Target, the bat protein Prostate and testis expressed 1: MDRSLLRGLPVLFCCFRVLSGSFLDREYADSVQCTMCHIKFPGQKCTKGRGICFATTEEACTVGTIVKSDGTPWLTFMGCLKNCANVNNIKWSIYFVNFQCCRSHHFCNEQI

Starting binder, a nanobody (VHH): EVQLVESGGGLVQAGGSLRLSCVASGITVEESFLAWYRQPPGNERDWVATIIRRYLFYADSVKGRFTVSRDNAKNTLYLQMNSLEPEDTATYYCWDTFNDIWGQGTLVTVSS

The site lies mostly on the target's strands. It includes a hydrophobic surface formed by Ile66, Leu75, Phe77, Leu81, Trp92 and Phe99, and a more polar region around His38 and the loop residue Lys48. All structures and binding outcomes here come from assessing computer-modelled interfaces, not from measurement.

Numbering runs sequentially along each chain, not by an antibody scheme. Each mutant is made from the current lead and compared with it, beginning with the starting design. Substitutions are always in the binder, and the residues they contact are the target's.

Q: The binder's Phe57, in CDR2, rests against target Thr62, Phe77 and Leu81. Is Phe57Ser predicted to make the binder less effective?

A: Yes, less effective, so Phe57 stays. The mutant has no reliable modelled pose. A small, polar serine probably leaves uncovered the hydrophobic surface that the ring buried.

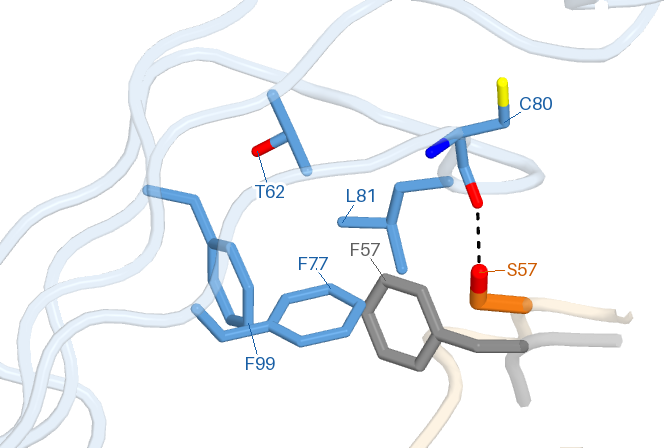
Phe57Ser beside target Thr62, Phe77 and Leu81, with the old side chain gray, the new one orange and target residues blue. Here and below, any dashes link polar atoms that lie close in one sampled model; the text counts only contacts that most of the models share.

Q: Ala35 in CDR1 grazes target His38. In CDR2, Ile52 contacts Phe77 and Trp92, Arg53 contacts Trp92 and hydrogen-bonds to the Lys91 backbone, and Tyr55 meets Leu81, Ile90 and Phe99. Is Ala35Leu + Ile52Trp + Arg53Trp + Tyr55Leu bad news for predicted binding?

A: Yes, it suffers, and the set is dropped. No clear pose emerges. Adjacent tryptophans may crowd the site, but no single substitution can be blamed.

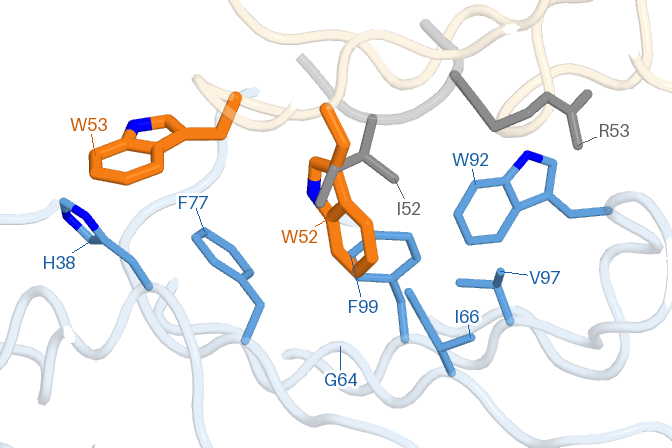
Ile52Trp and Arg53Trp near target Ile66, Phe77, Trp92 and Val97.

Q: With Phe57 lying on target Thr62, Phe77 and Leu81, is there any predicted benefit from Phe57Trp?

A: None. It is a liability, and its placement is uncertain. Tryptophan is still aromatic, so its larger double ring may simply not fit.

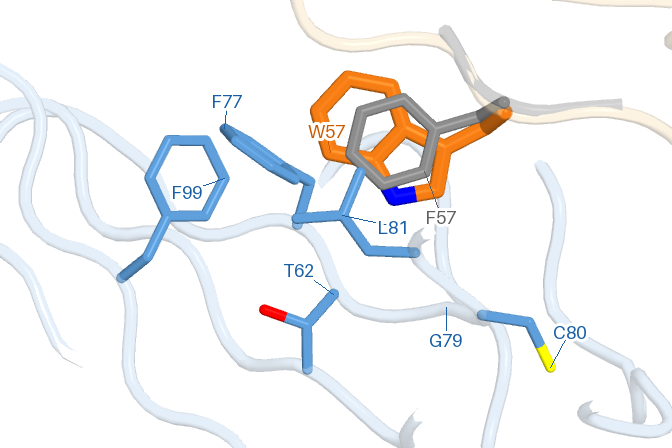
Phe57Trp with target Thr62, Phe77, Gly79 and Leu81.

Q: Arg53 leans on target Trp92 and bonds to the Lys91 backbone. Is the Arg53Asp mutant expected to bind worse than the current lead?

A: No, it is about equivalent and is not kept. Aspartate still touches Trp92 but loses the hydrogen bond. Elsewhere, binder Phe98 gains Leu75 and binder Phe33 loses Trp92. Neither arginine's positive charge nor its hydrogen bond appears essential.

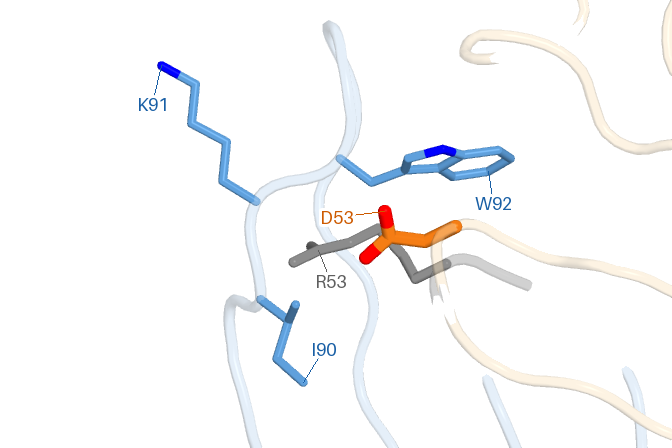
Arg53Asp beside target Ile90, Lys91 and Trp92.

Q: Phe98, in CDR3, nestles among target Ile66, Trp74, Trp92 and Tyr95. Does Phe98Glu make the modelled binder stickier?

A: No, less sticky, with no dependable pose, so Phe98 remains. Putting a carboxylate among these largely nonpolar side chains would probably cost it its water while giving up the ring's packing.

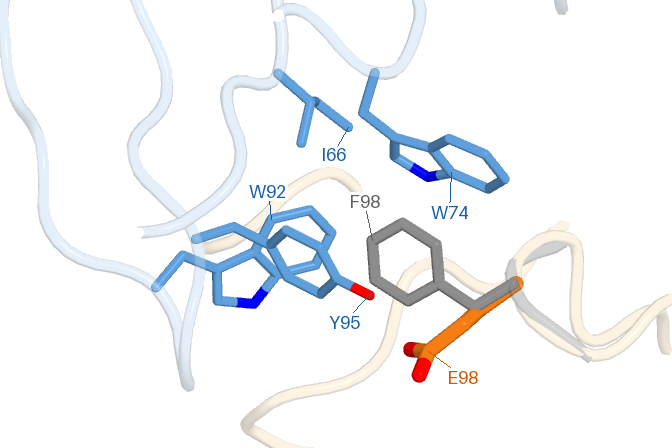
Phe98Glu, laid onto the earlier design's pose, among target Ile66, Trp74, Trp92 and Tyr95.

Q: Tyr55 covers target Leu81, Ile90 and Phe99. Is Tyr55Arg a predicted upgrade over the current lead?

A: No, it is a sideways move and is not adopted. Arginine keeps Leu81 and Phe99 but loses Ile90. Its long carbon chain and flat tip may stand in for much of the ring.

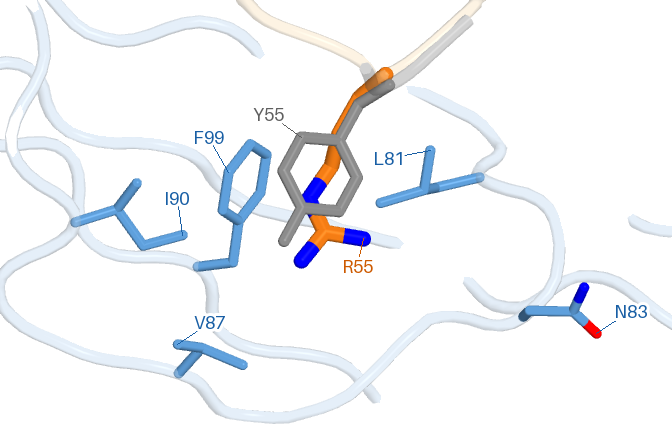
Tyr55Arg near target Leu81, Ile90 and Phe99.

Q: Phe57 presses on target Thr62, Phe77 and Leu81. Does Phe57Pro render the binder less effective in the prediction?

A: Yes, and the complex cannot be placed with confidence. Proline lacks the ring's reach and may also distort the backbone. With serine and tryptophan also worse, the site seems to favor phenylalanine's particular size and shape.

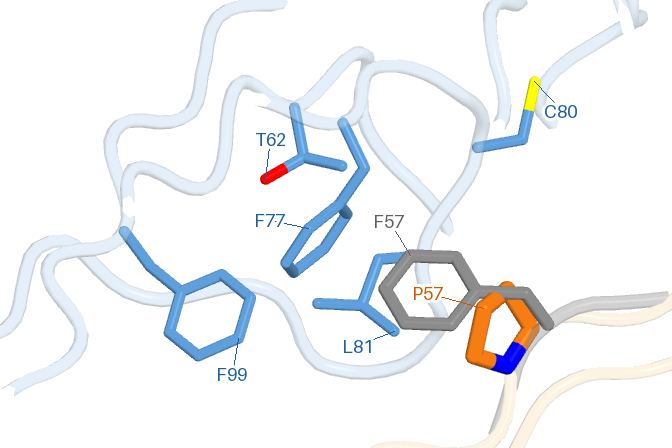
Phe57Pro facing target Thr62, Phe77 and Leu81.

Q: Tyr55 sits against target Leu81, Ile90 and Phe99. Is Tyr55Asp bad news for computed binding?

A: Yes, it suffers, and no trustworthy pose results. Unlike arginine, aspartate is short and would hold its charge close to the hydrophobic patch while covering little of it.

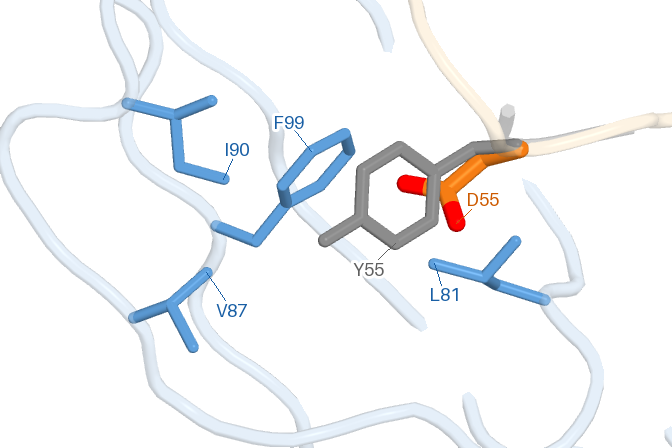
Tyr55Asp, laid onto the earlier design's pose, near target Leu81, Ile90 and Phe99.

Q: At that same contact with target Leu81, Ile90 and Phe99, is any binding benefit predicted from Tyr55Val?

A: None. It is a liability, with an unresolved pose, and Tyr55 stays. Being nonpolar is apparently not enough. Tyrosine and arginine are long while aspartate and valine are short, which suggests that reach matters here.

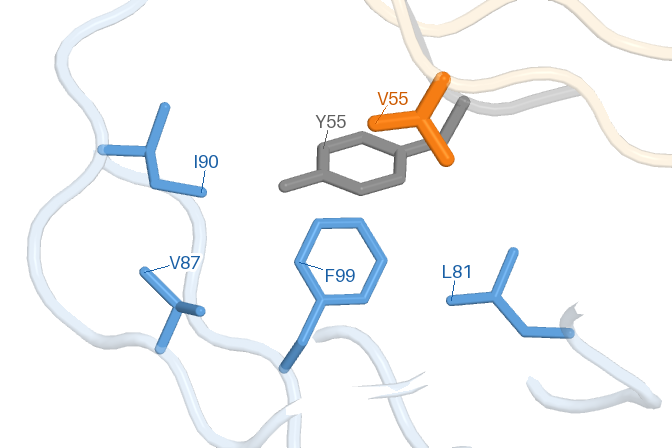
Tyr55Val near target Leu81, Val87, Ile90 and Phe99.

Q: Glu30, in CDR1, only brushes target Trp92. Is the Glu30Leu mutant predicted to bind worse than the current lead?

A: No, about the same, and it is not carried forward. Leucine is just as marginal against Trp92, so its hydrophobic surface probably has little to bury.

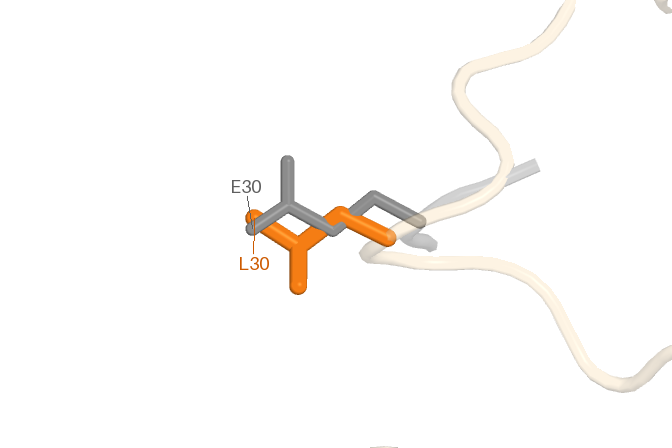
Glu30Leu, with no target residue close enough to be drawn.

Q: Ala35 makes only glancing contact with target His38. Is Ala35Gln expected to make the binder stickier?

A: Yes, stickier, and this mutant becomes the current lead. Glutamine itself makes no steady target contact. Binder Phe57 gains Phe99, while binder Phe33 and Tyr37 stop packing against His38 and binder Thr50 loses its hydrogen bond to it. These contacts do not readily explain the gain.

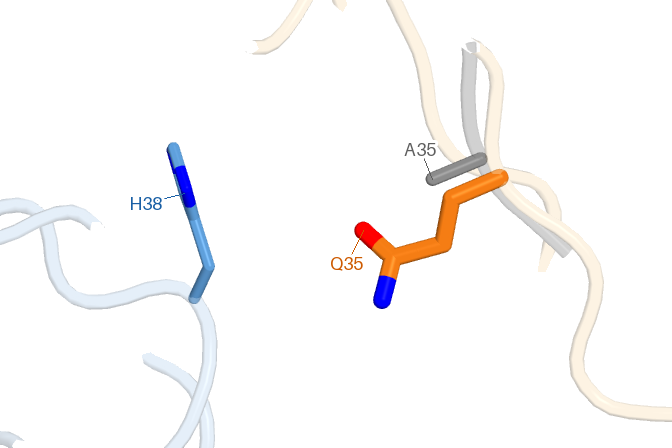
Ala35Gln near target His38.

Q: Glu31, in CDR1, touches target Ser93. Is Glu31Asp an upgrade in predicted binding?

A: No, it is a sideways move, and Glu31 is retained. Aspartate keeps both the charge and the Ser93 contact, so the shorter chain seems to change little.

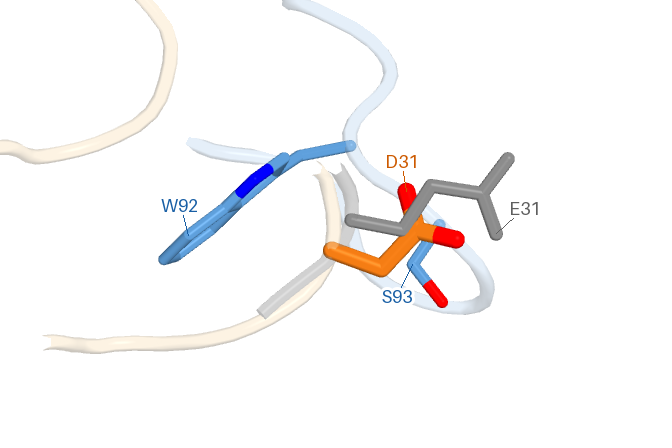
Glu31Asp beside target Trp92 and Ser93.

Q: Gln35 and the CDR3 residue Asp100 have no steady target partner. Arg53 now contacts target Ile90, Trp92 and the Lys91 backbone, while Trp95 in CDR3 meets Ile39 and Lys48. Is Gln35Ala + Arg53Met + Trp95Phe + Asp100Glu predicted to make the binder less effective?

A: No, far more effective, and all four substitutions pass into the current lead. Met53 gives up the hydrogen bond but adds Val97 to Ile90 and Trp92. Phe95 adds His38 to its partners, Glu100 skims Phe41, and the restored Ala35 grazes His38.

Elsewhere in the binder, Phe33 and Tyr37 regain His38 and Ile52 gains Ile66, while Phe33 loses Trp92, Tyr55 loses Ile90 and Phe57 loses Phe99. Better nonpolar packing is a plausible cause, but this mutant alone cannot apportion the credit.

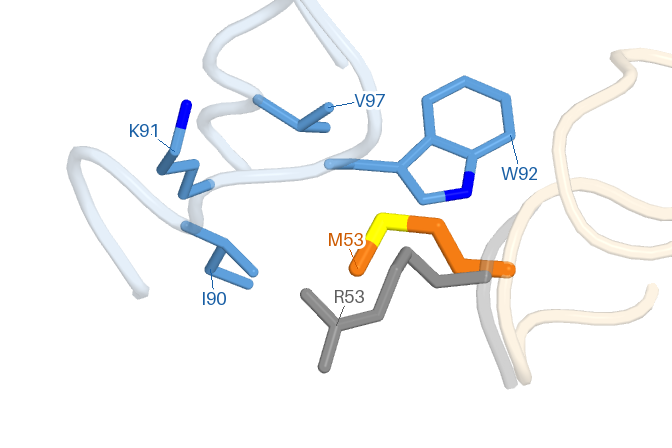
Arg53Met with target Ile90, Lys91, Trp92 and Val97.

Q: Glu31 touches target Ser93, Tyr55 rests on Leu81 and Phe99, and Phe95 meets His38, Ile39 and Lys48. Thr97 in CDR3 hydrogen-bonds to His38 and contacts Ile39. Is Glu31Gly + Tyr55Trp + Phe95Leu + Thr97Val bad news for modelled binding?

A: Yes, it suffers badly, and the set is discarded. No convincing pose is found. Valine lacks threonine's hydroxyl and leucine lacks a flat ring, so the hold on His38 may weaken, though any of the substitutions could be responsible.

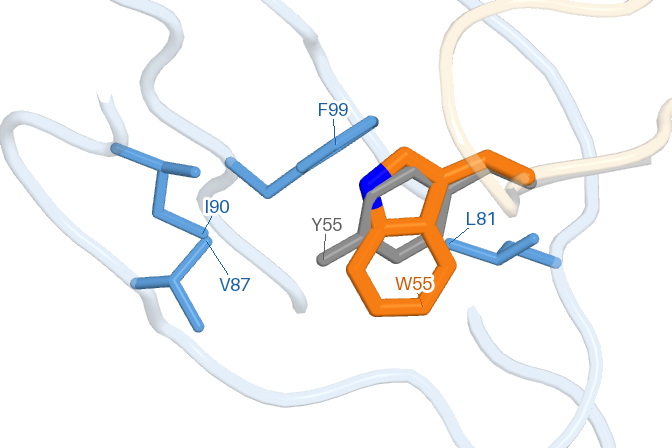
Tyr55Trp near target Leu81, Ile90 and Phe99.

Q: In the current lead, Phe57 lies across target Thr62, Phe77, Gly79, Cys80 and Leu81. Is there any predicted benefit from Phe57Trp in this setting?

A: None. It is a large liability, again without a credible pose, and Phe57 stays. A ring lying this close to the target's strand probably has no room to grow.

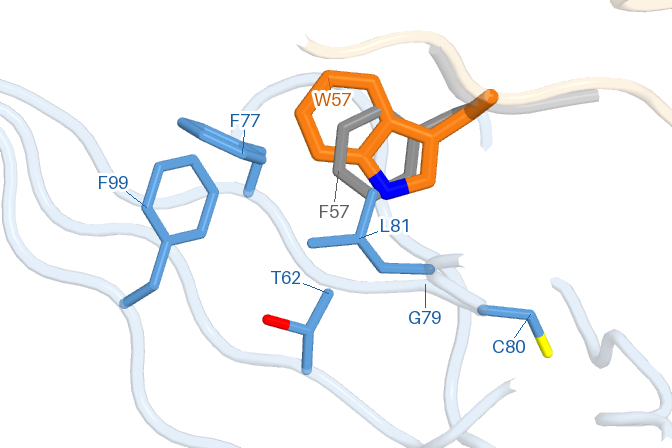
Phe57Trp against target Thr62, Phe77, Gly79, Cys80 and Leu81.

Q: Met53 is tucked against target Ile90, Trp92 and Val97. Is the Met53Arg mutant computed to bind worse than the current lead?

A: Yes, far worse, so methionine remains. Arginine keeps Ile90 and Trp92 and recovers the Lys91 backbone bond, but loses Val97. Binder Ile52 also loses Ile66, and binder Phe98 loses Leu75.

This reversal isolates Met53 as important in the current lead. The patch seems to prefer an uncharged, flexible chain, which also fits the earlier tie between arginine and aspartate, both charged.

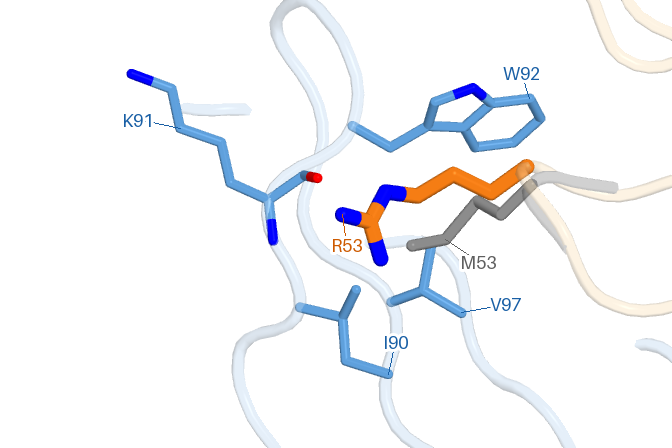
Met53Arg beside target Ile90, Lys91, Trp92 and Val97.

Q: Ile52 contacts target Ile66, Phe77 and Trp92, Tyr55 contacts Leu81 and Phe99, Leu56 skims Leu81, and Phe57 spans Thr62, Phe77 and Gly79 to Leu81. Does the CDR2 set Ile52Leu + Tyr55Phe + Leu56Thr + Phe57Thr make the predicted binder stickier?

A: No, far less sticky, and none is kept. Leu52, Phe55 and Thr56 retain their predecessors' contacts, but Thr57 only brushes Cys80 and Leu81. In the binder's framework, Asp60 gains packing with Phe54 and Lys63 loses packing with Glu59. Losing the ring at position 57 is the likeliest cause, though it is not isolated here.

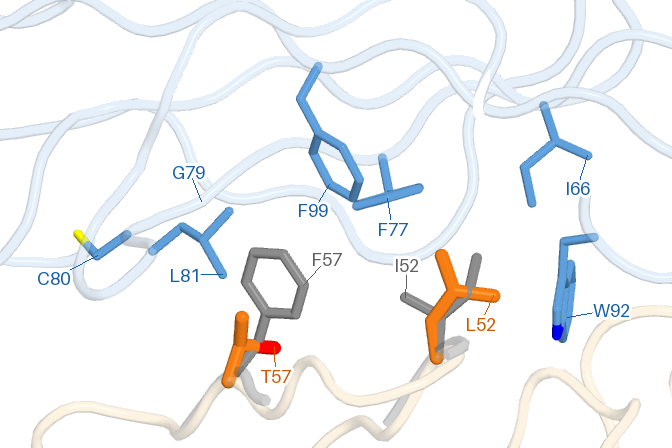
Phe57Thr and Ile52Leu near target Ile66, Phe77, Cys80, Leu81 and Trp92.

Q: Phe33, in CDR1, touches target His38, Ile66, Leu75 and Phe77. Is Phe33Met a predicted upgrade over the current lead?

A: Yes, it is an upgrade and is kept. Methionine holds Leu75 and Phe77 but lets go of His38 and Ile66. Meanwhile binder Tyr37 gains Lys48 and binder Thr50 gains packing with His38. A slimmer, flexible side chain may let these neighbors settle closer to the target.

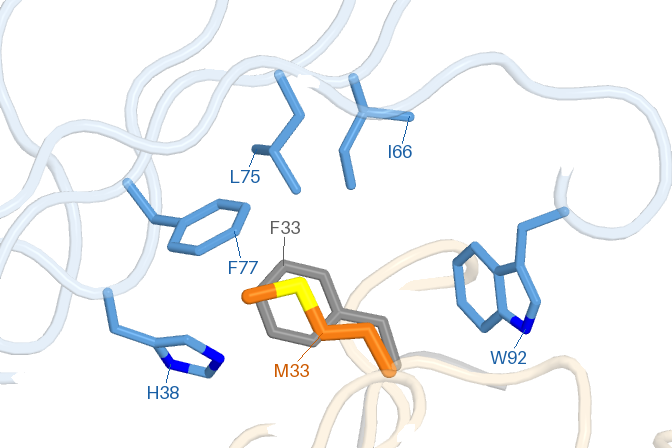
Phe33Met with target His38, Ile66, Leu75 and Phe77.

Q: Which design comes out best overall?

A: The one carrying Phe33Met + Arg53Met + Trp95Phe + Asp100Glu relative to the start, with position 35 back at alanine. It is predicted to bind far better than the starting design, and its modelled interface is confident.

Final binder: EVQLVESGGGLVQAGGSLRLSCVASGITVEESMLAWYRQPPGNERDWVATIIMRYLFYADSVKGRFTVSRDNAKNTLYLQMNSLEPEDTATYYCFDTFNEIWGQGTLVTVSS

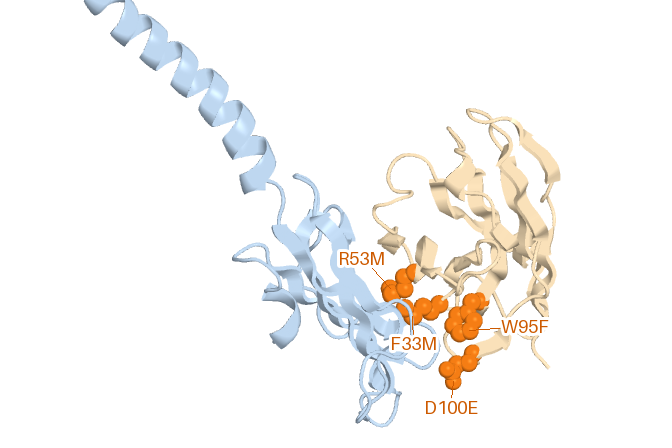
The whole final complex, with the target pale blue, the binder pale orange and side chains that differ from the start as orange spheres.

Q: What does this target want from a binder?

A: The predictions favor closely fitted nonpolar side chains over its strands. At binder position 57, that means phenylalanine against target Thr62, Phe77 and Gly79 to Leu81. They also favor Phe98 among target Ile66, Trp74, Leu75, Trp92 and Tyr95, Met53 against Ile90, Trp92 and Val97, and Met33 against Leu75 and Phe77. Position 55 appears to need a long side chain, such as tyrosine or arginine, to reach target Leu81 and Phe99.

Around target His38, the best model uses binder Phe95 and hydrogen bonds from binder Tyr37 and Thr97. It also pairs binder Lys63 with target Glu59 in a salt bridge, though none of these contacts is tested alone. Binder positions 30 and 31 tolerate the substitutions tried singly.

The predictions argue against shrinking or enlarging the ring at binder position 57, short side chains at 55, an acidic residue at 98, and a charged residue in place of Met53, even one that brings a hydrogen bond.